# A helical minibinder against a TfoX domain

The starting design was a three-helix minibinder of 64 residues, lying mainly against the loops of its target, a TfoX N-terminal domain-containing protein from Pseudomonadota. All complexes were computer models, and the binding outcomes drawn from them were predictions, not measurements.

Target sequence: MAQPYLDNLTALLERTAPDLGEGDVVECRHFFSGAATYVNGRIFMSLTPVGLALKLSETRRDALMAAGGTALRYFPKGPVKTDYVVLPETLTDAVIATLIVESAAYARAQPLPTKKTKTKARSRSGS

Starting design: QNSYRERFERRLFRYYVRKFMKGTINARDMRRLRRLIRRLSRSIGGFSRRERRLFQQVADALDL

Computed backbone of the complex, before any changes:
Amino acid sequence: MAQPYLDNLTALLERTAPDLGEGDVVECRHFFSGAATYVNGRIFMSLTPVGLALKLSETRRDALMAAGGTALRYFPKGPVKTDYVVLPETLTDAVIATLIVESAAYARAQPLPTKKTKTKARSRSGS
Amino acid sequence: QNSYRERFERRLFRYYVRKFMKGTINARDMRRLRRLIRRLSRSIGGFSRRERRLFQQVADALDL
């Protein structure tokens, strides 16, 4: 029976109610067989068969791995997602809420792709 | 002309994504997948809504 990852991730956000700021657009989307959360179009959290994973600073990732977290790899032979950590299952909702706020801020601080507002392909005219 | 290229590139995309999701993709094909995603991001004509969604998911998984 398939897991309702999108519903579960949405429910996690509702019950942890992280303070993500009034100016940010946060949404959950389907992501392969699971779900992911985006802030202003930037993925920062995913809930998939490999666990609940957050994009976080190296210092935070190291601390979480020492506490039972693991590296994120979505698929065998795919890349290790070095900016993410899979959270240990022992964390409380209060701790998860704090990590979600930290993760969204970390993701917002990363360099933007240079083509977010405009692409070179737009100059080709649609005529 | 452009529709033939789009169909070919969409088939290549699906081929590499299937290998990626199955865990059978090698390093060379992973580099080709990344390159293909970057190229396709500039032209999304002809993609269905579901194909665009899959495209974005793979791009997000690969930080592209």
């Amino acid at each position: 029976m398939a897991q309702p990852y999108l519903d579960n991730l949405t429910a996690l956000l509702e019950r942890t109610a992280p303070d993500l700021g009034e100016g940010d657009v946060v949404e959950c989307r389907h992501f392969f067989s699971g779900a992911a959360t985006y802030v202003n179009g930037r993925i920062f959290m995913s809930l998939t068969p490999v666990g609940l994973a957050l994009k976080l600073s190296e210092t935070r990732r190291d601390a979480l791995m020492a506490a039972g977290g693991t590296a994120l790899r979505y698929f065998p032979k795919g890349p290790v997602k070095t900016d993410y950590v899979v959270l240990p299952e022992t964390l409380t909702d209060a701790v998860i809420a704090t990590l979600i706020v930290e993760s969204a801020a970390y993701a917002r601080a990363q360099p933007l792709p240079t083509k977010k507002t405009k692409t070179k392909a737009r100059s080709r005219s649609g005529s | 002309q452009n529709s033939y290229r789009e169909r070919f590139e969409r088939r290549l995309f699906r081929y590499y994504v299937r290998k990626f999701m199955k865990g059978t993709i090698n390093a060379r094909d992973m580099r080709r997948l990344r390159r293909l995603i970057r190229r396709l991001s500039r032209s999304i004509g002809g993609f269905s809504r579901r194909e665009r969604r899959l495209f974005q998911q793979v791009a997000d998984a690969l930080d592209l």

On the binder's first helix, Phe20 rested on target Phe75 and Gly78, and Met21 spanned target Phe32 and Phe75. On the third, Gln57 hydrogen-bonded to the backbone of target His30 and Phe32 and lay against target Phe31 and Phe32. Val58 and Ala61 also met target Phe32, and Leu62 met target Pro79. Asp60 touched target Ile43 and hydrogen-bonded to target Tyr38. Target Lys81 formed a hydrogen bond with the binder's Ala61 backbone and a salt bridge with its Asp63.

Each design was made from the running best, initially this one. Residues not marked as the target's are the binder's.

## Around target Phe32 and Phe75

The first design had phenylalanine in place of Met21, asparagine in place of Met30, glutamine in place of Arg34 and arginine in place of Ala61. It ranked far worse and yielded no reliable pose. Larger side chains at 21 and 61 may have crowded target Phe32.

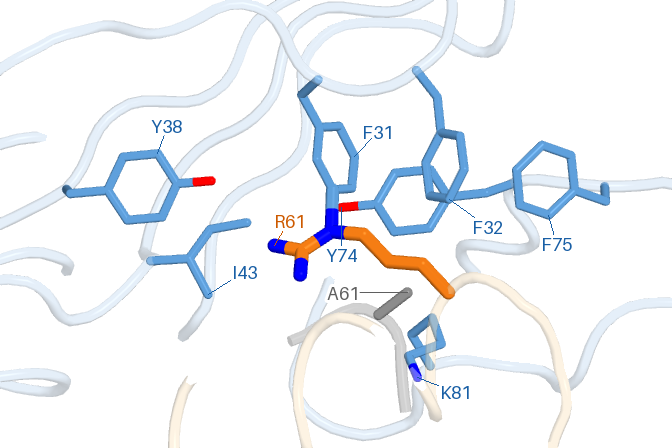
Arginine in place of Ala61 near target Phe32, Tyr74 and Lys81, with the old side chain gray, the new one orange and target residues blue. These views use one predicted model apiece and draw its polar contacts as dashes; the discussion ignores those that don't recur across predictions.

With alanine in place of both Ile25 and Arg34, asparagine in place of Val58 and tyrosine in place of Asp63, the design was strongly disfavored. The binder could not be placed with confidence. Removing the charge paired with target Lys81 and a nonpolar neighbor of target Phe32 plausibly contributed.

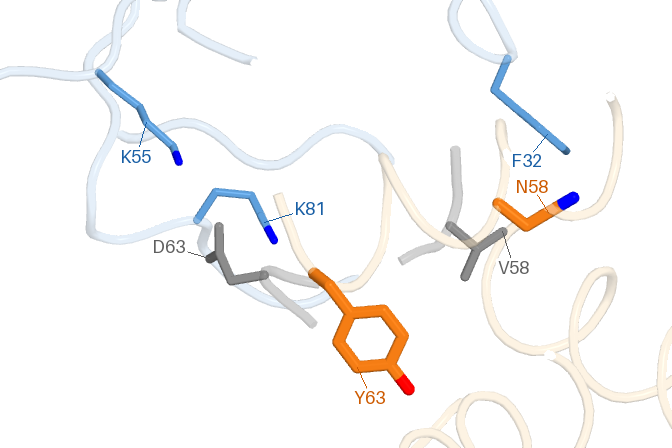
Asparagine in place of Val58 and tyrosine in place of Asp63, with target Phe32, Lys55 and Lys81.

Leucine in place of both Met21 and Met30, glutamine in place of Ile25 and tyrosine in place of Ala61 ranked worse. In a shifted pose, Tyr61 reached target Tyr74, Phe75, Pro79 and Lys81 but left target Phe32, while Leu21 lost target Phe75. The ring's new contacts apparently did not repay the rearrangement.

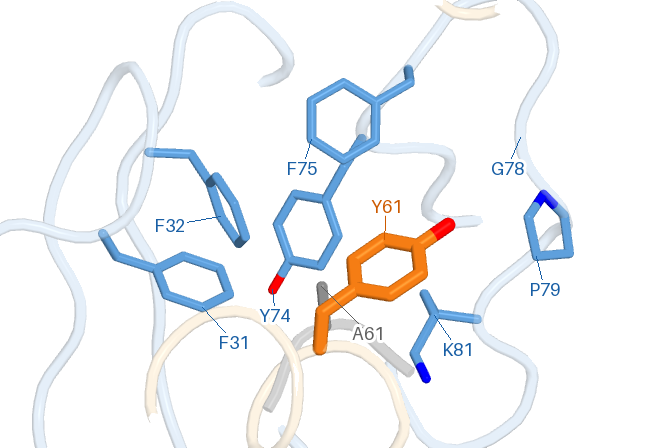
Tyrosine in place of Ala61, with target Phe32, Tyr74, Phe75 and Lys81.

Next came methionine in place of both Phe20 and Gln57, leucine in place of Gly23 and glutamine in place of Met30, and the modelled interface deteriorated. Met57 preserved the packing but, lacking an amide, lost the hydrogen bonds to the target backbone. The binder shifted, and Met21 parted from target Phe75.

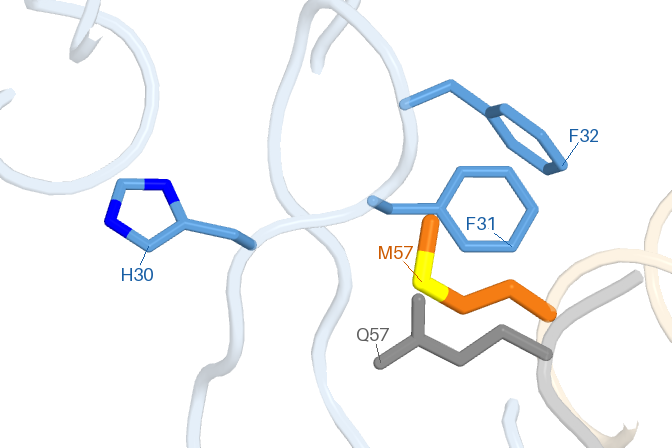
Methionine in place of Gln57 by target His30, Phe31 and Phe32, with the old binder laid onto the new pose.

A design with lysine in place of Met21, methionine in place of Gln57, arginine in place of Val58 and isoleucine in place of Leu62 ranked far worse. No dependable complex emerged, perhaps because charged groups now occupied nonpolar positions facing target Phe32.

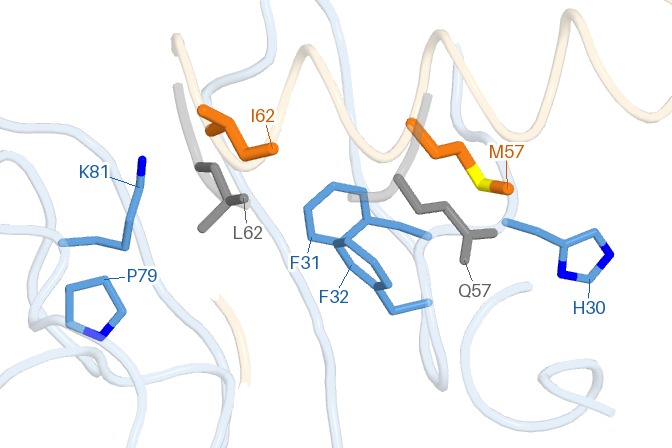
Methionine in place of Gln57 and isoleucine in place of Leu62, with target Phe31, Phe32 and Pro79.

## The periphery and binder position 20

Arginine in place of Ile44 and valine in place of Leu64 were disfavored by the calculation. Neither loop position held a steady target contact before or after, so the contacts offered no explanation.

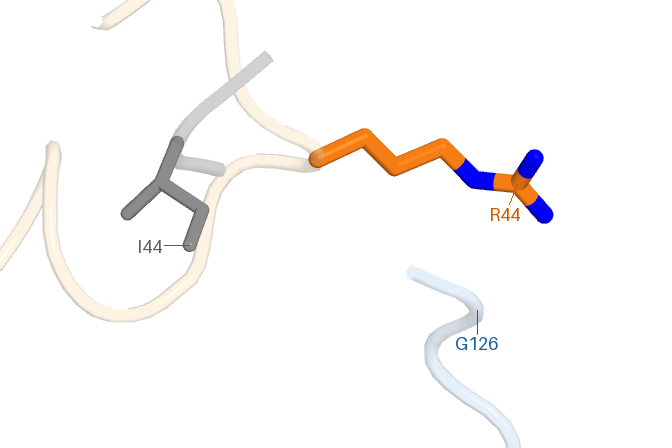
Arginine in place of Ile44 with target Gly126, the old binder laid onto the new pose.

Tyrosine in place of Phe20, arginine in place of Ile44, glutamate in place of Arg53 and aspartate in place of Gln56 ranked better, and all were carried into a new running best. Tyr20 kept a ring against target Phe75 and Gly78, the other mutated residues made no lasting contact, and Asp60 lost its bond to target Tyr38. The contacts did not account for the gain, though tempering this arginine-rich binder's positive charge may have helped.

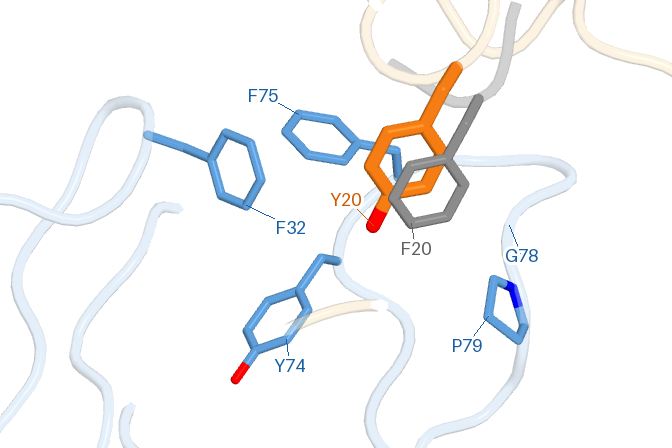
Tyrosine in place of Phe20, with target Phe75 and Gly78.

With isoleucine in place of both Tyr20 and Met21, tryptophan in place of Gln57 and phenylalanine in place of Ala61, the design ranked far worse. Its pose was uncertain. Branched side chains and bulky rings probably fitted the target's aromatic patch poorly, despite being hydrophobic.

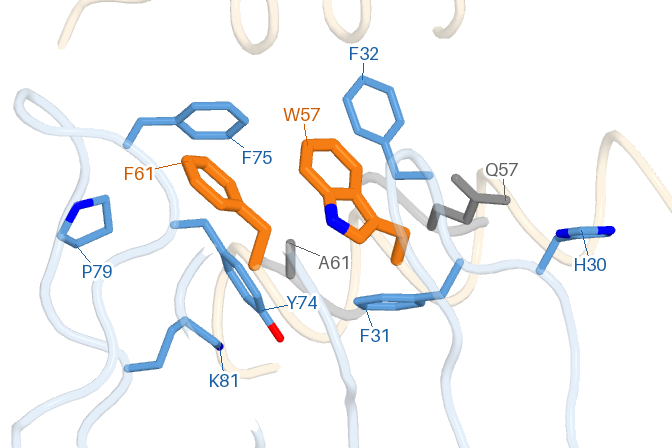
Tryptophan in place of Gln57 and phenylalanine in place of Ala61, with target Phe31, Phe32 and Tyr74.

## The target loop from Lys77 to Lys81

The next design carried leucine in place of Tyr20, glutamate in place of Ile25 and glutamine in place of both Arg38 and Asp63; it ranked worse. The binder moved, and Glu25 engaged target Lys77, but Leu20 missed target Gly78. Neutral Gln63 bonded to the backbone of target Val80, while target Lys81 exchanged its salt bridge to Asp63 for one to Asp60 and lost its bond to Ala61.

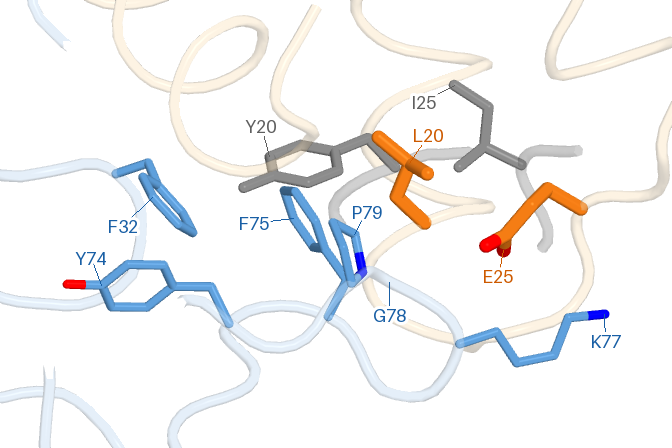
Leucine in place of Tyr20 and glutamate in place of Ile25, with target Phe75, Lys77 and Gly78.

Given tryptophan in place of both Tyr20 and Leu62, and glutamate in place of both Ala61 and Asp63, the modelled interface deteriorated sharply. Glu61 gained a salt bridge to target Lys81 in an altered pose, but Glu63 only grazed that lysine and Trp62 left target Pro79. Charge pairing seemed unable to offset the added bulk.

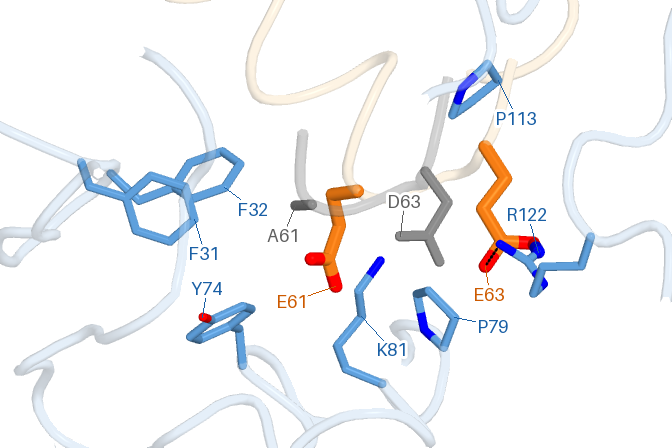
Glutamate in place of Ala61 and Asp63, with target Phe32, Lys81 and Arg122.

Aspartate in place of Ile25, valine in place of Gln57 and glutamate in place of both Leu62 and Asp63 were strongly disfavored, leaving no trustworthy pose. Valine could not supply glutamine's side-chain hydrogen bonds, and glutamate was presumably a poor partner for the nonpolar ring of target Pro79.

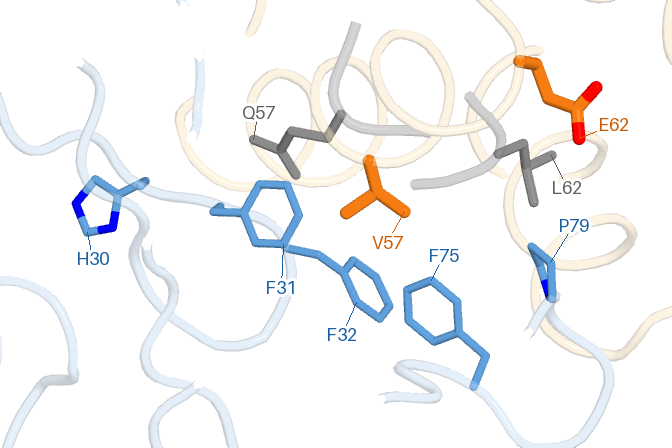
Valine in place of Gln57 and glutamate in place of Leu62, with target His30, Phe32 and Pro79.

Histidine in place of Arg34 and valine in place of Leu62 left the ranking about level and were not kept. The shorter Val62 merely brushed target Pro79, and the hydrogen bonds from Gln57 to target His30 and from Ala61 to target Lys81 disappeared. These contacts therefore appeared dispensable here.

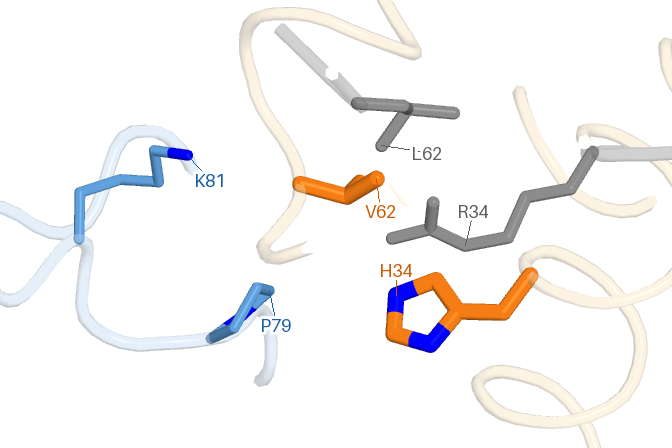
Valine in place of Leu62 and histidine in place of Arg34, with target Pro79 and Lys81.

## The binder's second and third helices

Glutamate in place of both Ser41 and Gln57, glutamine in place of Ala61 and methionine in place of Leu62 ranked worse. Glu57 still lay against target Phe31 and Phe32 but lost the backbone hydrogen bonds, suggesting that glutamine's ability to donate them mattered. The pose changed, Met62 left target Pro79, and Asp60 took over the salt bridge to target Lys81.

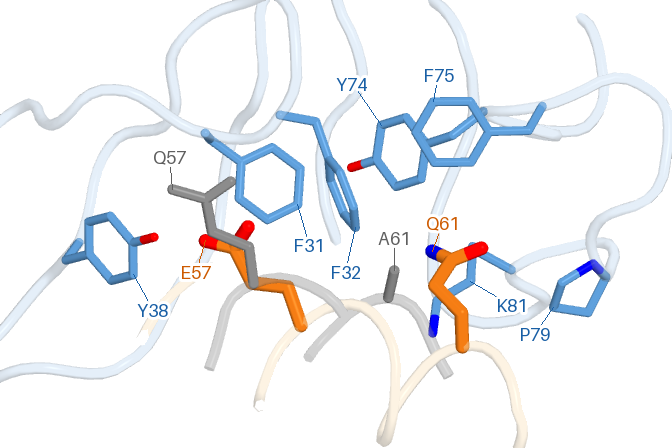
Glutamine in place of Ala61 and glutamate in place of Gln57, with target Phe31, Phe32 and Pro79.

Proline in place of Asn2, isoleucine in place of Met30, arginine in place of Ser41 and alanine in place of Val58 gave a design that ranked far worse. Ala58 still touched target Phe32, but the binder settled differently: Ile30 met target Phe75, Met21 lost it, and Tyr20 left target Gly78. No single mutation could be blamed.

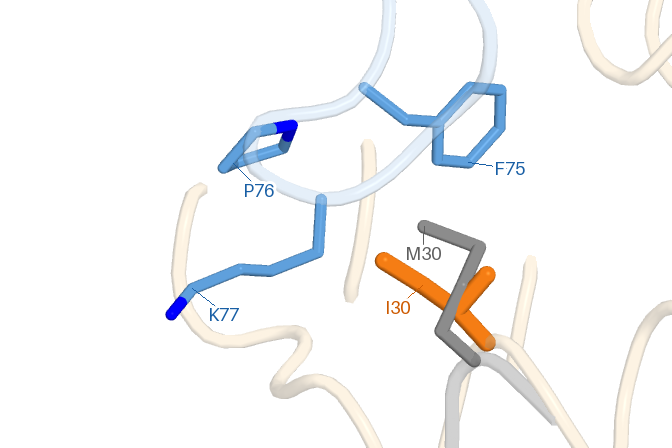
Isoleucine in place of Met30 by target Phe75, Pro76 and Lys77, with the old binder laid onto the new pose.

With alanine in place of Gly23, arginine in place of Gln57, isoleucine in place of Leu62 and glycine in place of Leu64, the ranking was essentially unchanged, and the running best stood. Arg57, also a hydrogen-bond donor, retained the packing and the bond to target His30. New backbone bonds from Ile62 and Gly64 to target Lys81 may have balanced the loss of Asp63's salt bridge.

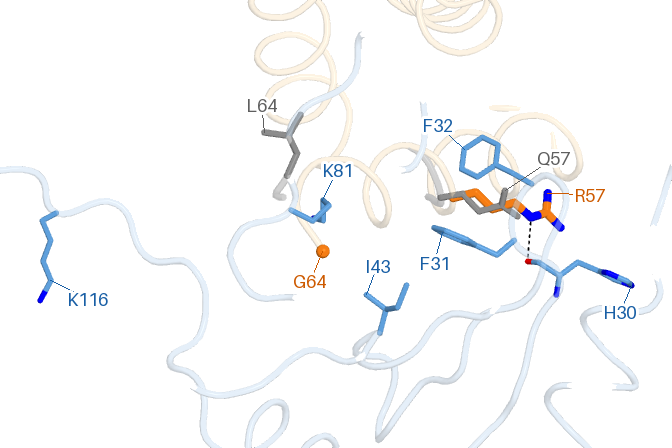
Arginine in place of Gln57 and glycine in place of Leu64, with target His30, Phe32 and Lys81.

Isoleucine in place of Arg32 and valine in place of Ser41 improved the modelled interface, and this design became the running best. Unlike serine, Val41 rested against target Thr119, while Ile32 had no steady partner. Ile25 also settled onto target Lys77, and Asp60 regained its bond to target Tyr38. The added nonpolar contact may have helped, but neither mutation was tested alone.

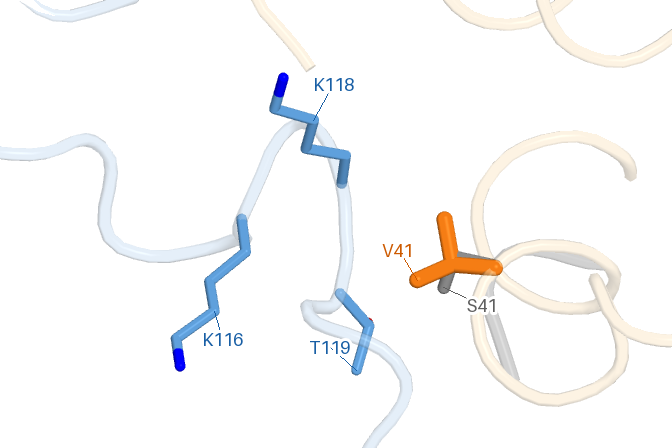
Valine in place of Ser41 by target Lys116, Lys118 and Thr119, with the old binder laid onto the new pose.

Histidine in place of Met21, isoleucine in place of Val41, tyrosine in place of Phe55 and glutamine in place of Ala61 ranked far worse. The calculation found no convincing placement. As before, disturbing positions 21 and 61 beside target Phe32 was a plausible cause.

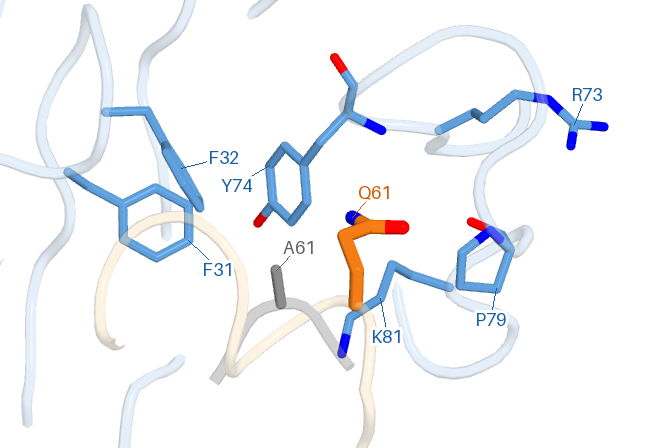
Glutamine in place of Ala61 by target Phe32, Tyr74 and Lys81, with the variant laid onto the earlier design's pose.

Serine in place of Gln1, arginine in place of Phe8, proline in place of Ala27 and threonine in place of Val58 were favored by the calculation and retained. Thr58, similar to valine in shape, only skimmed target Phe32, and the others made no stable contact. The contacts left this improvement unexplained.

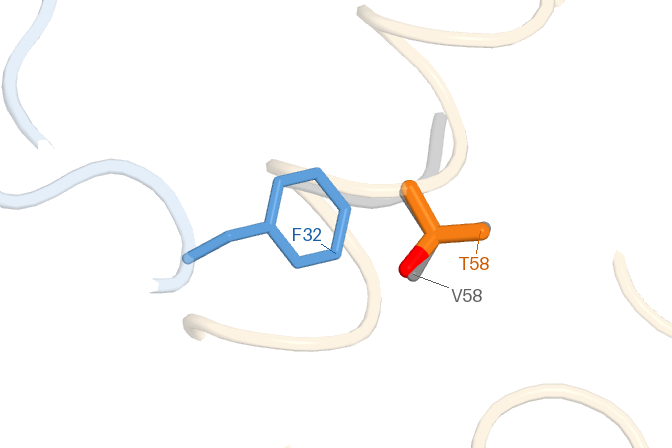
Threonine in place of Val58, with target Phe32.

## The whole interface

That design was the best overall, ranking far better than the start, with a confidently predicted interface. It had acquired Ser1, Arg8, Tyr20, Pro27, Ile32, Val41, Arg44, Glu53, Asp56 and Thr58.

Final design: SNSYRERRERRLFRYYVRKYMKGTINPRDMRILRRLIRRLVRSRGGFSRRERELFDQTADALDL

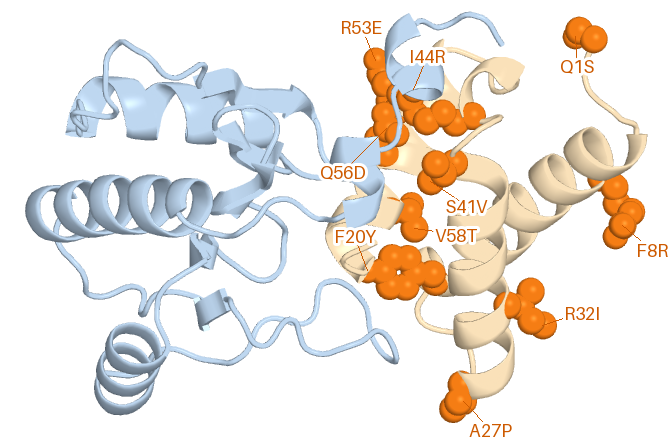
The final complex, with the target pale blue, the binder pale orange and side chains differing from the start as orange spheres.

The predictions favored preserving the fit around target Phe32 and Phe75: tyrosine or phenylalanine at binder position 20, flexible methionine at 21 and small alanine at 61, with Leu54 adding nonpolar packing. At 57 they favored a side chain able both to pack and to donate a hydrogen bond to the target backbone, glutamine or perhaps arginine. The best design also kept Asp60 and Asp63 by target Lys81, Ile25 on target Lys77 and Leu62 on target Pro79. Valine or isoleucine could be tolerated at 62, and valine or threonine suited 58.

Designs with larger residues at 61, any tested replacement of Met21 or Asp63, nonpolar or acidic residues at 57, or asparagine, arginine or alanine at 58 were disfavored, as was every design that shifted the pose. Because mutations always came in groups, these preferences remained inferences. The predicted gains came from leaving the central contacts intact or changing them conservatively while varying the periphery.